Biochemist: What are the starting sequences?

Structural biologist: The target is a Knr4/Smi1-like domain-containing protein from Comamonas, possibly just one domain of it: MTNKLHAIFEQLKEQSRAKGCMPLQDSHGVKLPESYLSFMRILGPGSWGGFLHFEAVQYLSTHAELLSTFMDDDLKEMLEPTADVLVFANSDNGDMCGWHLHDLARMPADDCPVIRIAPRSFDEELIAKTTAVFFEKLGQGADLFGVGGLPLRFQSRPVE

The starting minibinder is: MTEEEKSRIRKLETLKEDLEILISYIDFFIDYPEKVTKEDIRSFKKVALHFLIQLHEFIERFFK

Predicted structure:
């Protein structure tokens, strides 16, 4: 983890008094990116800028799992491009961010791109080349979601 | 207004927007059934699935 990224997470930790957690290192049979695990160890589940929400690692679900109750064969084929996206964050506007499981399975987790699934259309967009870049963009105020840069604030929501 | 209250309002706005789109499709299905295409039905299904995901998340965050 870079010094920049560590400084961002520590700033948010101090601001929020977040305690972090001890995340599972794997989900769905694949290893998770180290920058995401570091985020969870330092901050844990919660909300970034009151807009982007991160769940505990044990609750991560693929896009297919989120849709499973309502899928039929026609829709399953149509939505197949995003079915294996393991979602780690969601926004108040319905954006979902995650990693393709097939990427996590075939390459180092730290090299896997972050995918945004657009609200309503479920179109996929590569929003960061790596998880570290994703968090760096957030910390630098990049407009990833079309609502302006998010405030550098965190609200902790520990699991119980 | 707190950040949590703002977030709740934004989530409600997302739910409302989805419902308005679904109602528009339903009106179309009622008024012009002969013009409904398979792509119209697929689009309706996607908006409905989006709505259900967002509704579930809203209930989990704010009404538990």

All structures here are computed, and each effect reflects how a prediction model rates the interface, with nothing measured.

Biochemist: How does the binder sit?

Structural biologist: Its first helix makes mostly polar contacts with the target's Asp92, Arg120, Arg153 and Arg157. Its second lies against the target's Leu67, Phe70, Leu75, Met78, Leu79 and Phe122, with salt bridges at either end.

Biochemist: What about Lys45Glu + Arg61Ala? The binder's Lys45 pairs with the target's Asp72, and Arg61 bonds to the target's His53 and Asp92.

Structural biologist: That mutant ranks far lower, with no reliable binding pose. Glutamate might repel Asp72 and alanine gives up most of a side chain, but their effects cannot be separated.

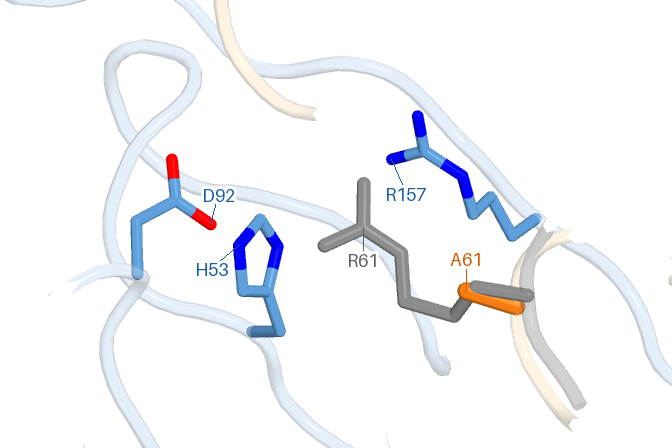
Arg61Ala is overlaid on the starting pose near the target's His53, Asp92 and Arg157, with the old side chain gray, the new one orange and target residues blue. Each close-up shows one of several predicted models, with close polar atoms joined by dashes; the discussion ignores those that don't recur across predictions.

Biochemist: And Arg42Lys + His50Trp? Arg42 forms a salt bridge with the target's Asp74, while His50 rests against target Pro119, Arg120 and Phe122.

Structural biologist: It underperforms badly in silico, and its placement is uncertain. Lysine keeps the charge, so crowding by tryptophan is the likelier, though unproven, cause.

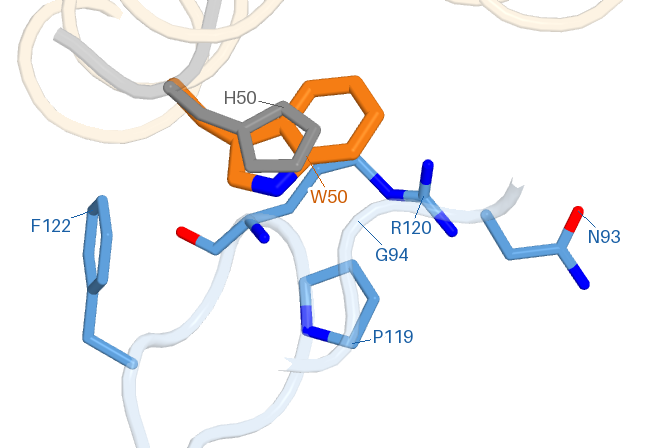
His50Trp is shown with the target's Gly94, Pro119, Arg120 and Phe122.

Biochemist: The binder's Ser7 and Thr14 both hydrogen-bond to the target's Asp92, the latter through the target's backbone. What does Ser7Tyr + Thr14Ser do?

Structural biologist: Predicted affinity decreases sharply, and no convincing pose emerges. Tyrosine may not fit where serine does, although either substitution could be responsible.

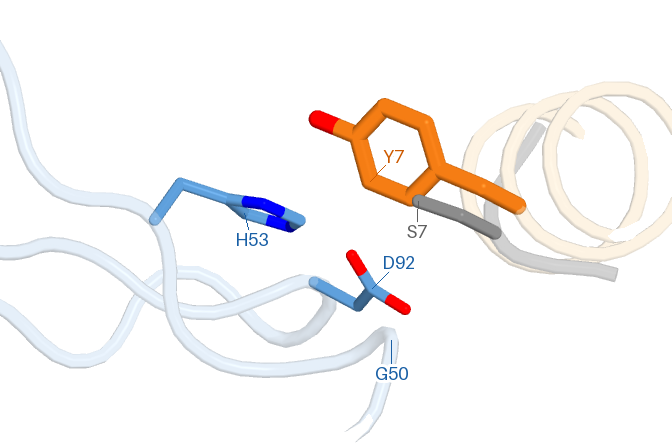
Ser7Tyr is shown beside the target's Gly50, His53 and Asp92.

Biochemist: What of Glu57Val, where the glutamate only grazes the target's Asn90?

Structural biologist: Predicted binding is essentially unchanged. Valine grazes Asn90 too, suggesting that the acid contributes little.

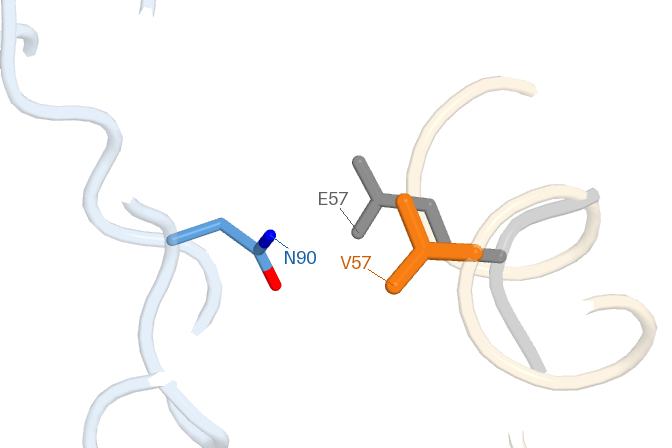
Glu57Val is shown near the target's Asn90.

Biochemist: Take Arg10Gln + Glu39Leu. Arg10 pairs with the target's Asp92, packs against its Phe51 and bonds to its Gly50 backbone. Glu39 has no lasting contact.

Structural biologist: The mutant ranks about level with the start. Gln10 touches Asp92 and hydrogen-bonds to the target's Asn93, while Leu39 stays off the interface. The salt bridge looks dispensable.

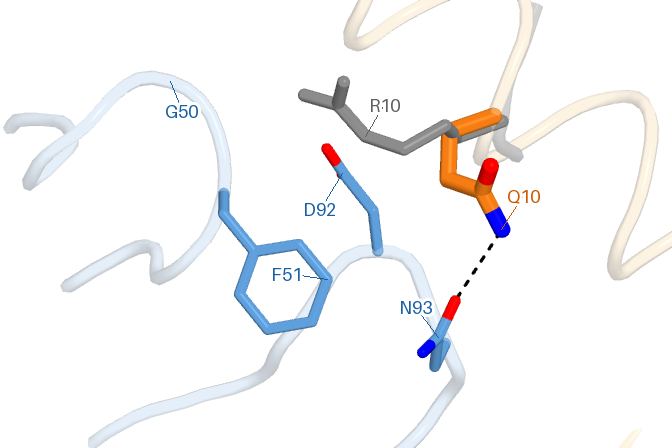
Arg10Gln is shown with the target's Gly50, Phe51, Asp92 and Asn93.

Biochemist: How about Lys46Phe + Glu57Leu? Lys46 lies on the target's Met78 and Leu79, and Glu57 skims its Asn90.

Structural biologist: Predicted affinity holds about steady. Phe46 meets the target's Met78 and Phe122, and Leu57 packs against Asn90, but the binder's Arg42 loses its salt bridge. Gains and losses may cancel.

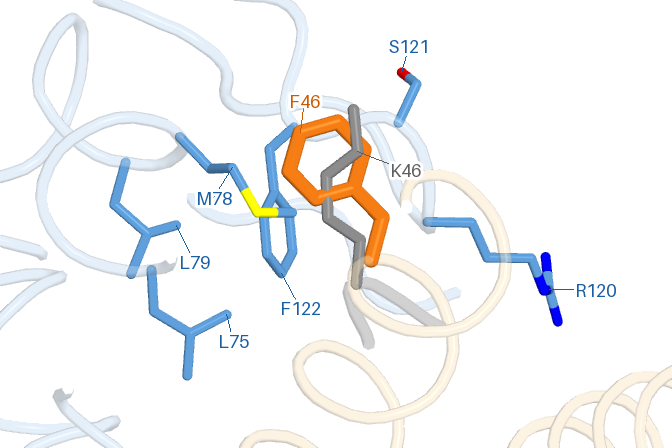
Lys46Phe is shown with the target's Met78, Leu79 and Phe122.

Biochemist: Glu4 forms a salt bridge with the target's Arg157. What happens with Glu4Leu?

Structural biologist: There is no appreciable change in rank. Leucine merely brushes the target's Gln155, so this charge pair probably adds little.

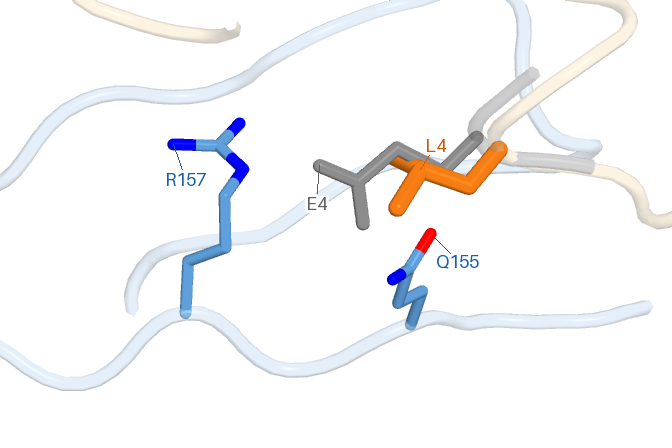
Glu4Leu is shown near the target's Gln155 and Arg157.

Biochemist: And Lys45Met, replacing the lysine that pairs with the target's Asp72 and touches its Leu75?

Structural biologist: This substitution is expected to enhance affinity, and the mutant becomes the running best. Met45 packs against the target's Met78, and the binder's Ile53 gains contact with target Met96. The salt bridges from binder positions 42 and 45 both go, so a flexible nonpolar chain seems to suit this greasy patch better than a charge.

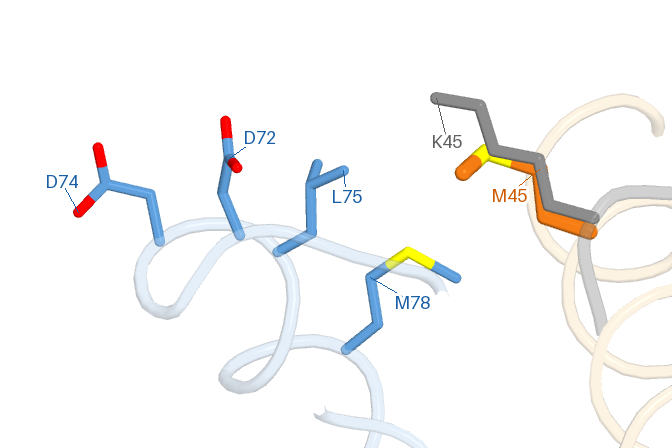
Lys45Met is shown with the target's Asp72, Asp74, Leu75 and Met78.

Biochemist: On that background, what about Leu49Trp + Arg61Leu? Leu49 touches the target's Leu67, Met71 and Phe122. Arg61 bonds to target His53 and Asp92, close to the like-charged Arg157.

Structural biologist: It outperforms the running best in silico, and both substitutions carry forward. Trp49 keeps those neighbours and adds the target's Leu75, Met78 and Leu79. Leu61 packs against His53 and Arg157, with a backbone hydrogen bond to the latter. Filling a hydrophobic pocket and relieving repulsion could both help.

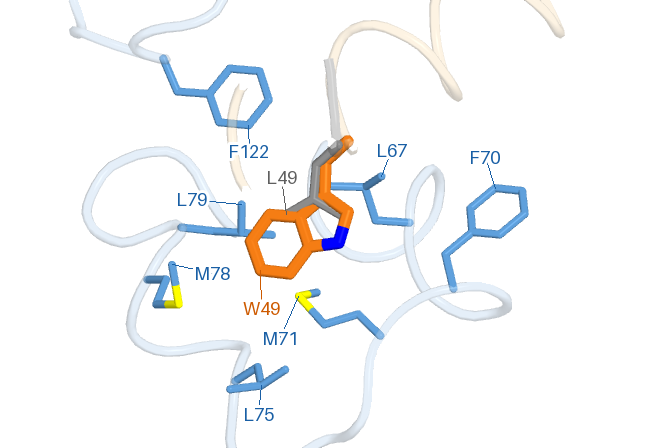
Leu49Trp is shown among the target's Leu67, Met71, Leu75, Met78, Leu79 and Phe122.

Biochemist: What does Leu52Gln + Phe62Leu do? Leu52 rests on the target's Phe70, and Phe62 hardly reaches its Arg157.

Structural biologist: Predicted binding is greatly reduced. Gln52 trades the Phe70 contact for a hydrogen bond to the target's Leu67 backbone, and Leu62 makes no persistent contact. The binder's Trp49 and Leu61 also lose interactions. A polar group on this hydrophobic face is a plausible cause, though it is not tested alone.

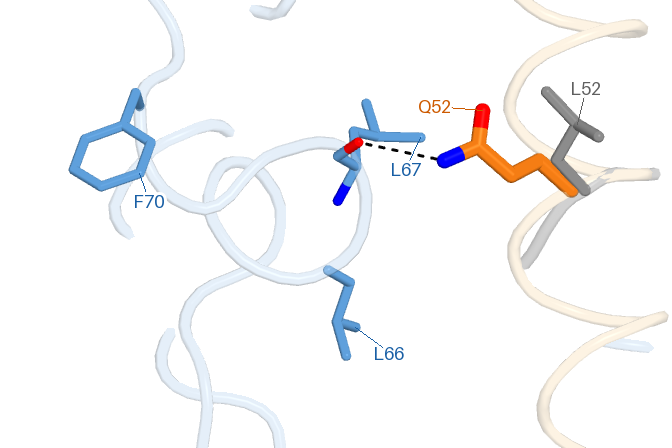
Leu52Gln is shown with the target's Leu66, Leu67 and Phe70.

Biochemist: Consider Arg42Glu + Glu57Gln. In the running best, Arg42 packs against the target's Met78 and Glu57 against its Asn90.

Structural biologist: The pair ranks higher and is kept as the new running best. Both residues retain the same partners, so the contacts do not explain the gain.

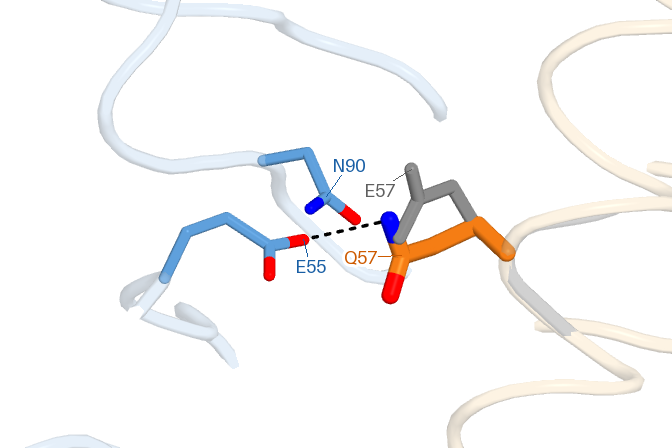
Glu57Gln is shown near the target's Glu55 and Asn90.

Biochemist: And Glu17Pro + Met45Ile? Glu17 pairs with the target's Arg120, and Met45 now covers its Leu75 and Met78.

Structural biologist: Predicted affinity decreases steeply. Pro17 leaves the interface, Ile45 keeps only Met78, and the binder's Lys11, His50 and Ile53 lose contacts. Proline may distort the first helix, and branched isoleucine may lack methionine's reach.

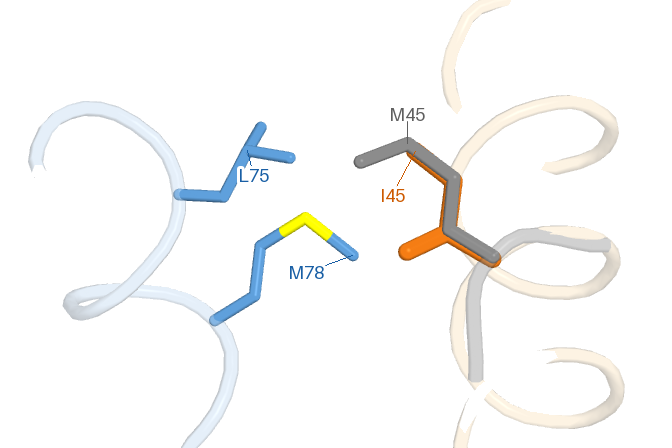
Met45Ile is shown against the target's Leu75 and Met78.

Biochemist: What about Thr14Val + Ile21Glu? Thr14 bonds to the target's Asp92 backbone, while Ile21 just brushes its Arg120.

Structural biologist: This mutant falls far below the running best in rank. Val14 touches the target's Asn93 but has no hydroxyl for the bond, and Glu21 remains marginal. The binder's Glu17 loses its salt bridge, and His50 its bond to the target's Gly94 backbone. The missing hydroxyl may matter, but Glu21 could share the blame.

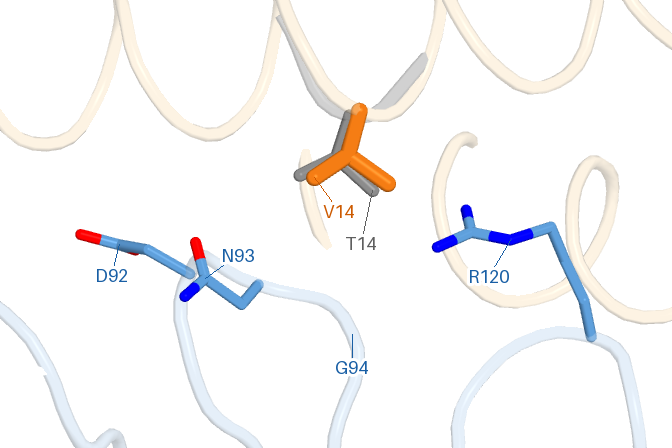
Thr14Val is shown with the target's Asp92, Asn93, Gly94 and Arg120.

Biochemist: Lys46 now lies against the target's Phe122. How does Lys46Trp fare?

Structural biologist: It is expected to reduce affinity. Trp46 keeps Phe122 and adds a hydrogen bond to the target's Met78 backbone, so the contacts offer no clear reason for the drop.

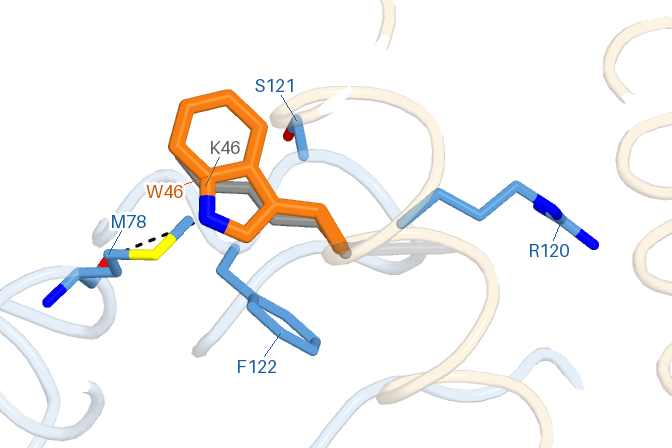
Lys46Trp is shown with the target's Met78, Arg120 and Phe122.

Biochemist: And Ser7Asn, at the serine that hydrogen-bonds to the target's Asp92?

Structural biologist: It underperforms by a wide margin in silico. Asn7 only skims the target's Gly50, His53 and Asp92, and the binder's Lys11, His50 and Ile53 lose contacts. Together with the tyrosine mutant, this suggests a tight site suited to a small hydroxyl.

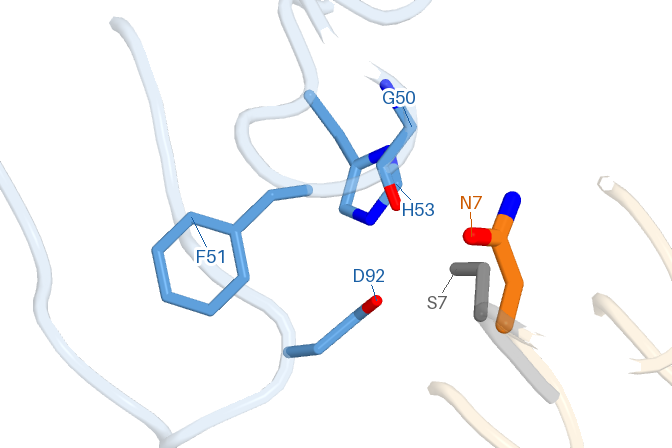
Ser7Asn is shown with the target's Gly50, Phe51, His53 and Asp92.

Biochemist: What does Arg10Gly + Glu17Lys do? Arg10 engages the target's Gly50, Phe51 and Asp92, and Glu17 pairs with its Arg120.

Structural biologist: Predicted binding is improved, making this the running best. Gly10 scarcely meets Asp92, and Lys17 packs against Arg120 despite their like charges, so local contacts do not explain it. The first helix may settle differently, since its Glu3, Glu4 and Ser7 gain contacts with the target's Arg153, Gln155 and His53, respectively.

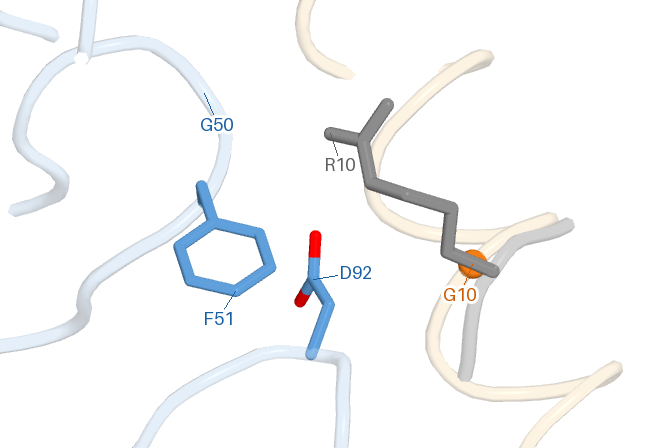
Arg10Gly is shown with the target's Gly50, Phe51 and Asp92.

Biochemist: And Lys46Tyr, with the lysine still against the target's Phe122?

Structural biologist: It ranks much lower, with no trustworthy pose. Phenylalanine is tolerated in an earlier background, so perhaps the larger polar rings fit poorly, or the intervening substitutions leave less room.

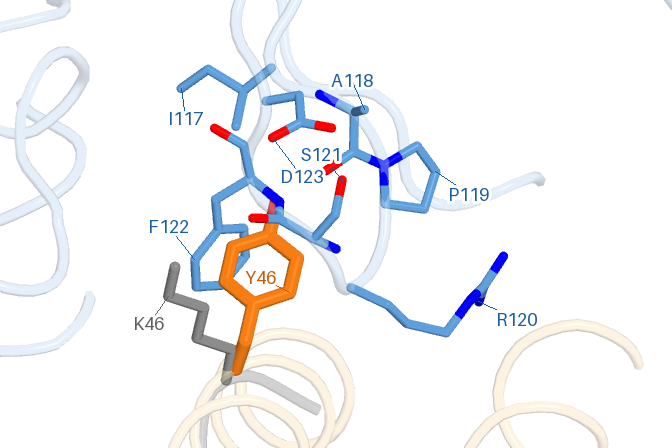
Lys46Tyr is overlaid on the running best's pose near the target's Pro119, Arg120, Ser121 and Phe122.

Biochemist: Which design is best overall?

Structural biologist: The one carrying Arg10Gly + Glu17Lys + Arg42Glu + Lys45Met + Leu49Trp + Glu57Gln + Arg61Leu. It ranks far higher than the start and has a confidently predicted interface: MTEEEKSRIGKLETLKKDLEILISYIDFFIDYPEKVTKEDIESFMKVAWHFLIQLHQFIELFFK

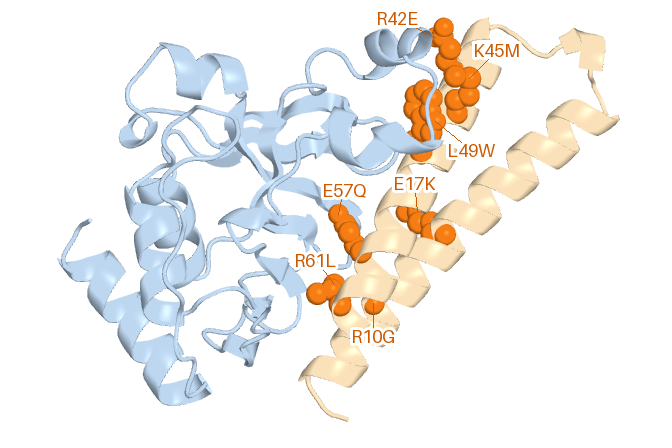
The final complex shows the target in pale blue and the binder in pale orange, with side chains that differ from the start as orange spheres.

Biochemist: So what does this target want from a binder?

Structural biologist: The predictions favor a nonpolar second helix, with Met45, Trp49, Leu52 and Ile53 covering the target's hydrophobic patch around Leu67, Phe70, Met78 and Phe122. The binder's His50 fits by target Gly94 and Pro119, and its Leu61 by target His53 and Arg157. On the first helix, they favor Ser7 and probably Thr14, small hydroxyl groups that bond to the target's Asp92. Starting salt bridges from binder positions 4, 10, 17, 42, 45 and 61 appear expendable.

They disfavor enlarging the binder's Ser7 or putting tryptophan or tyrosine at its position 46. From paired substitutions, and so less certainly, they also warn against proline in the first helix, glutamate at binder position 45, tryptophan at 50 and a polar residue at 52.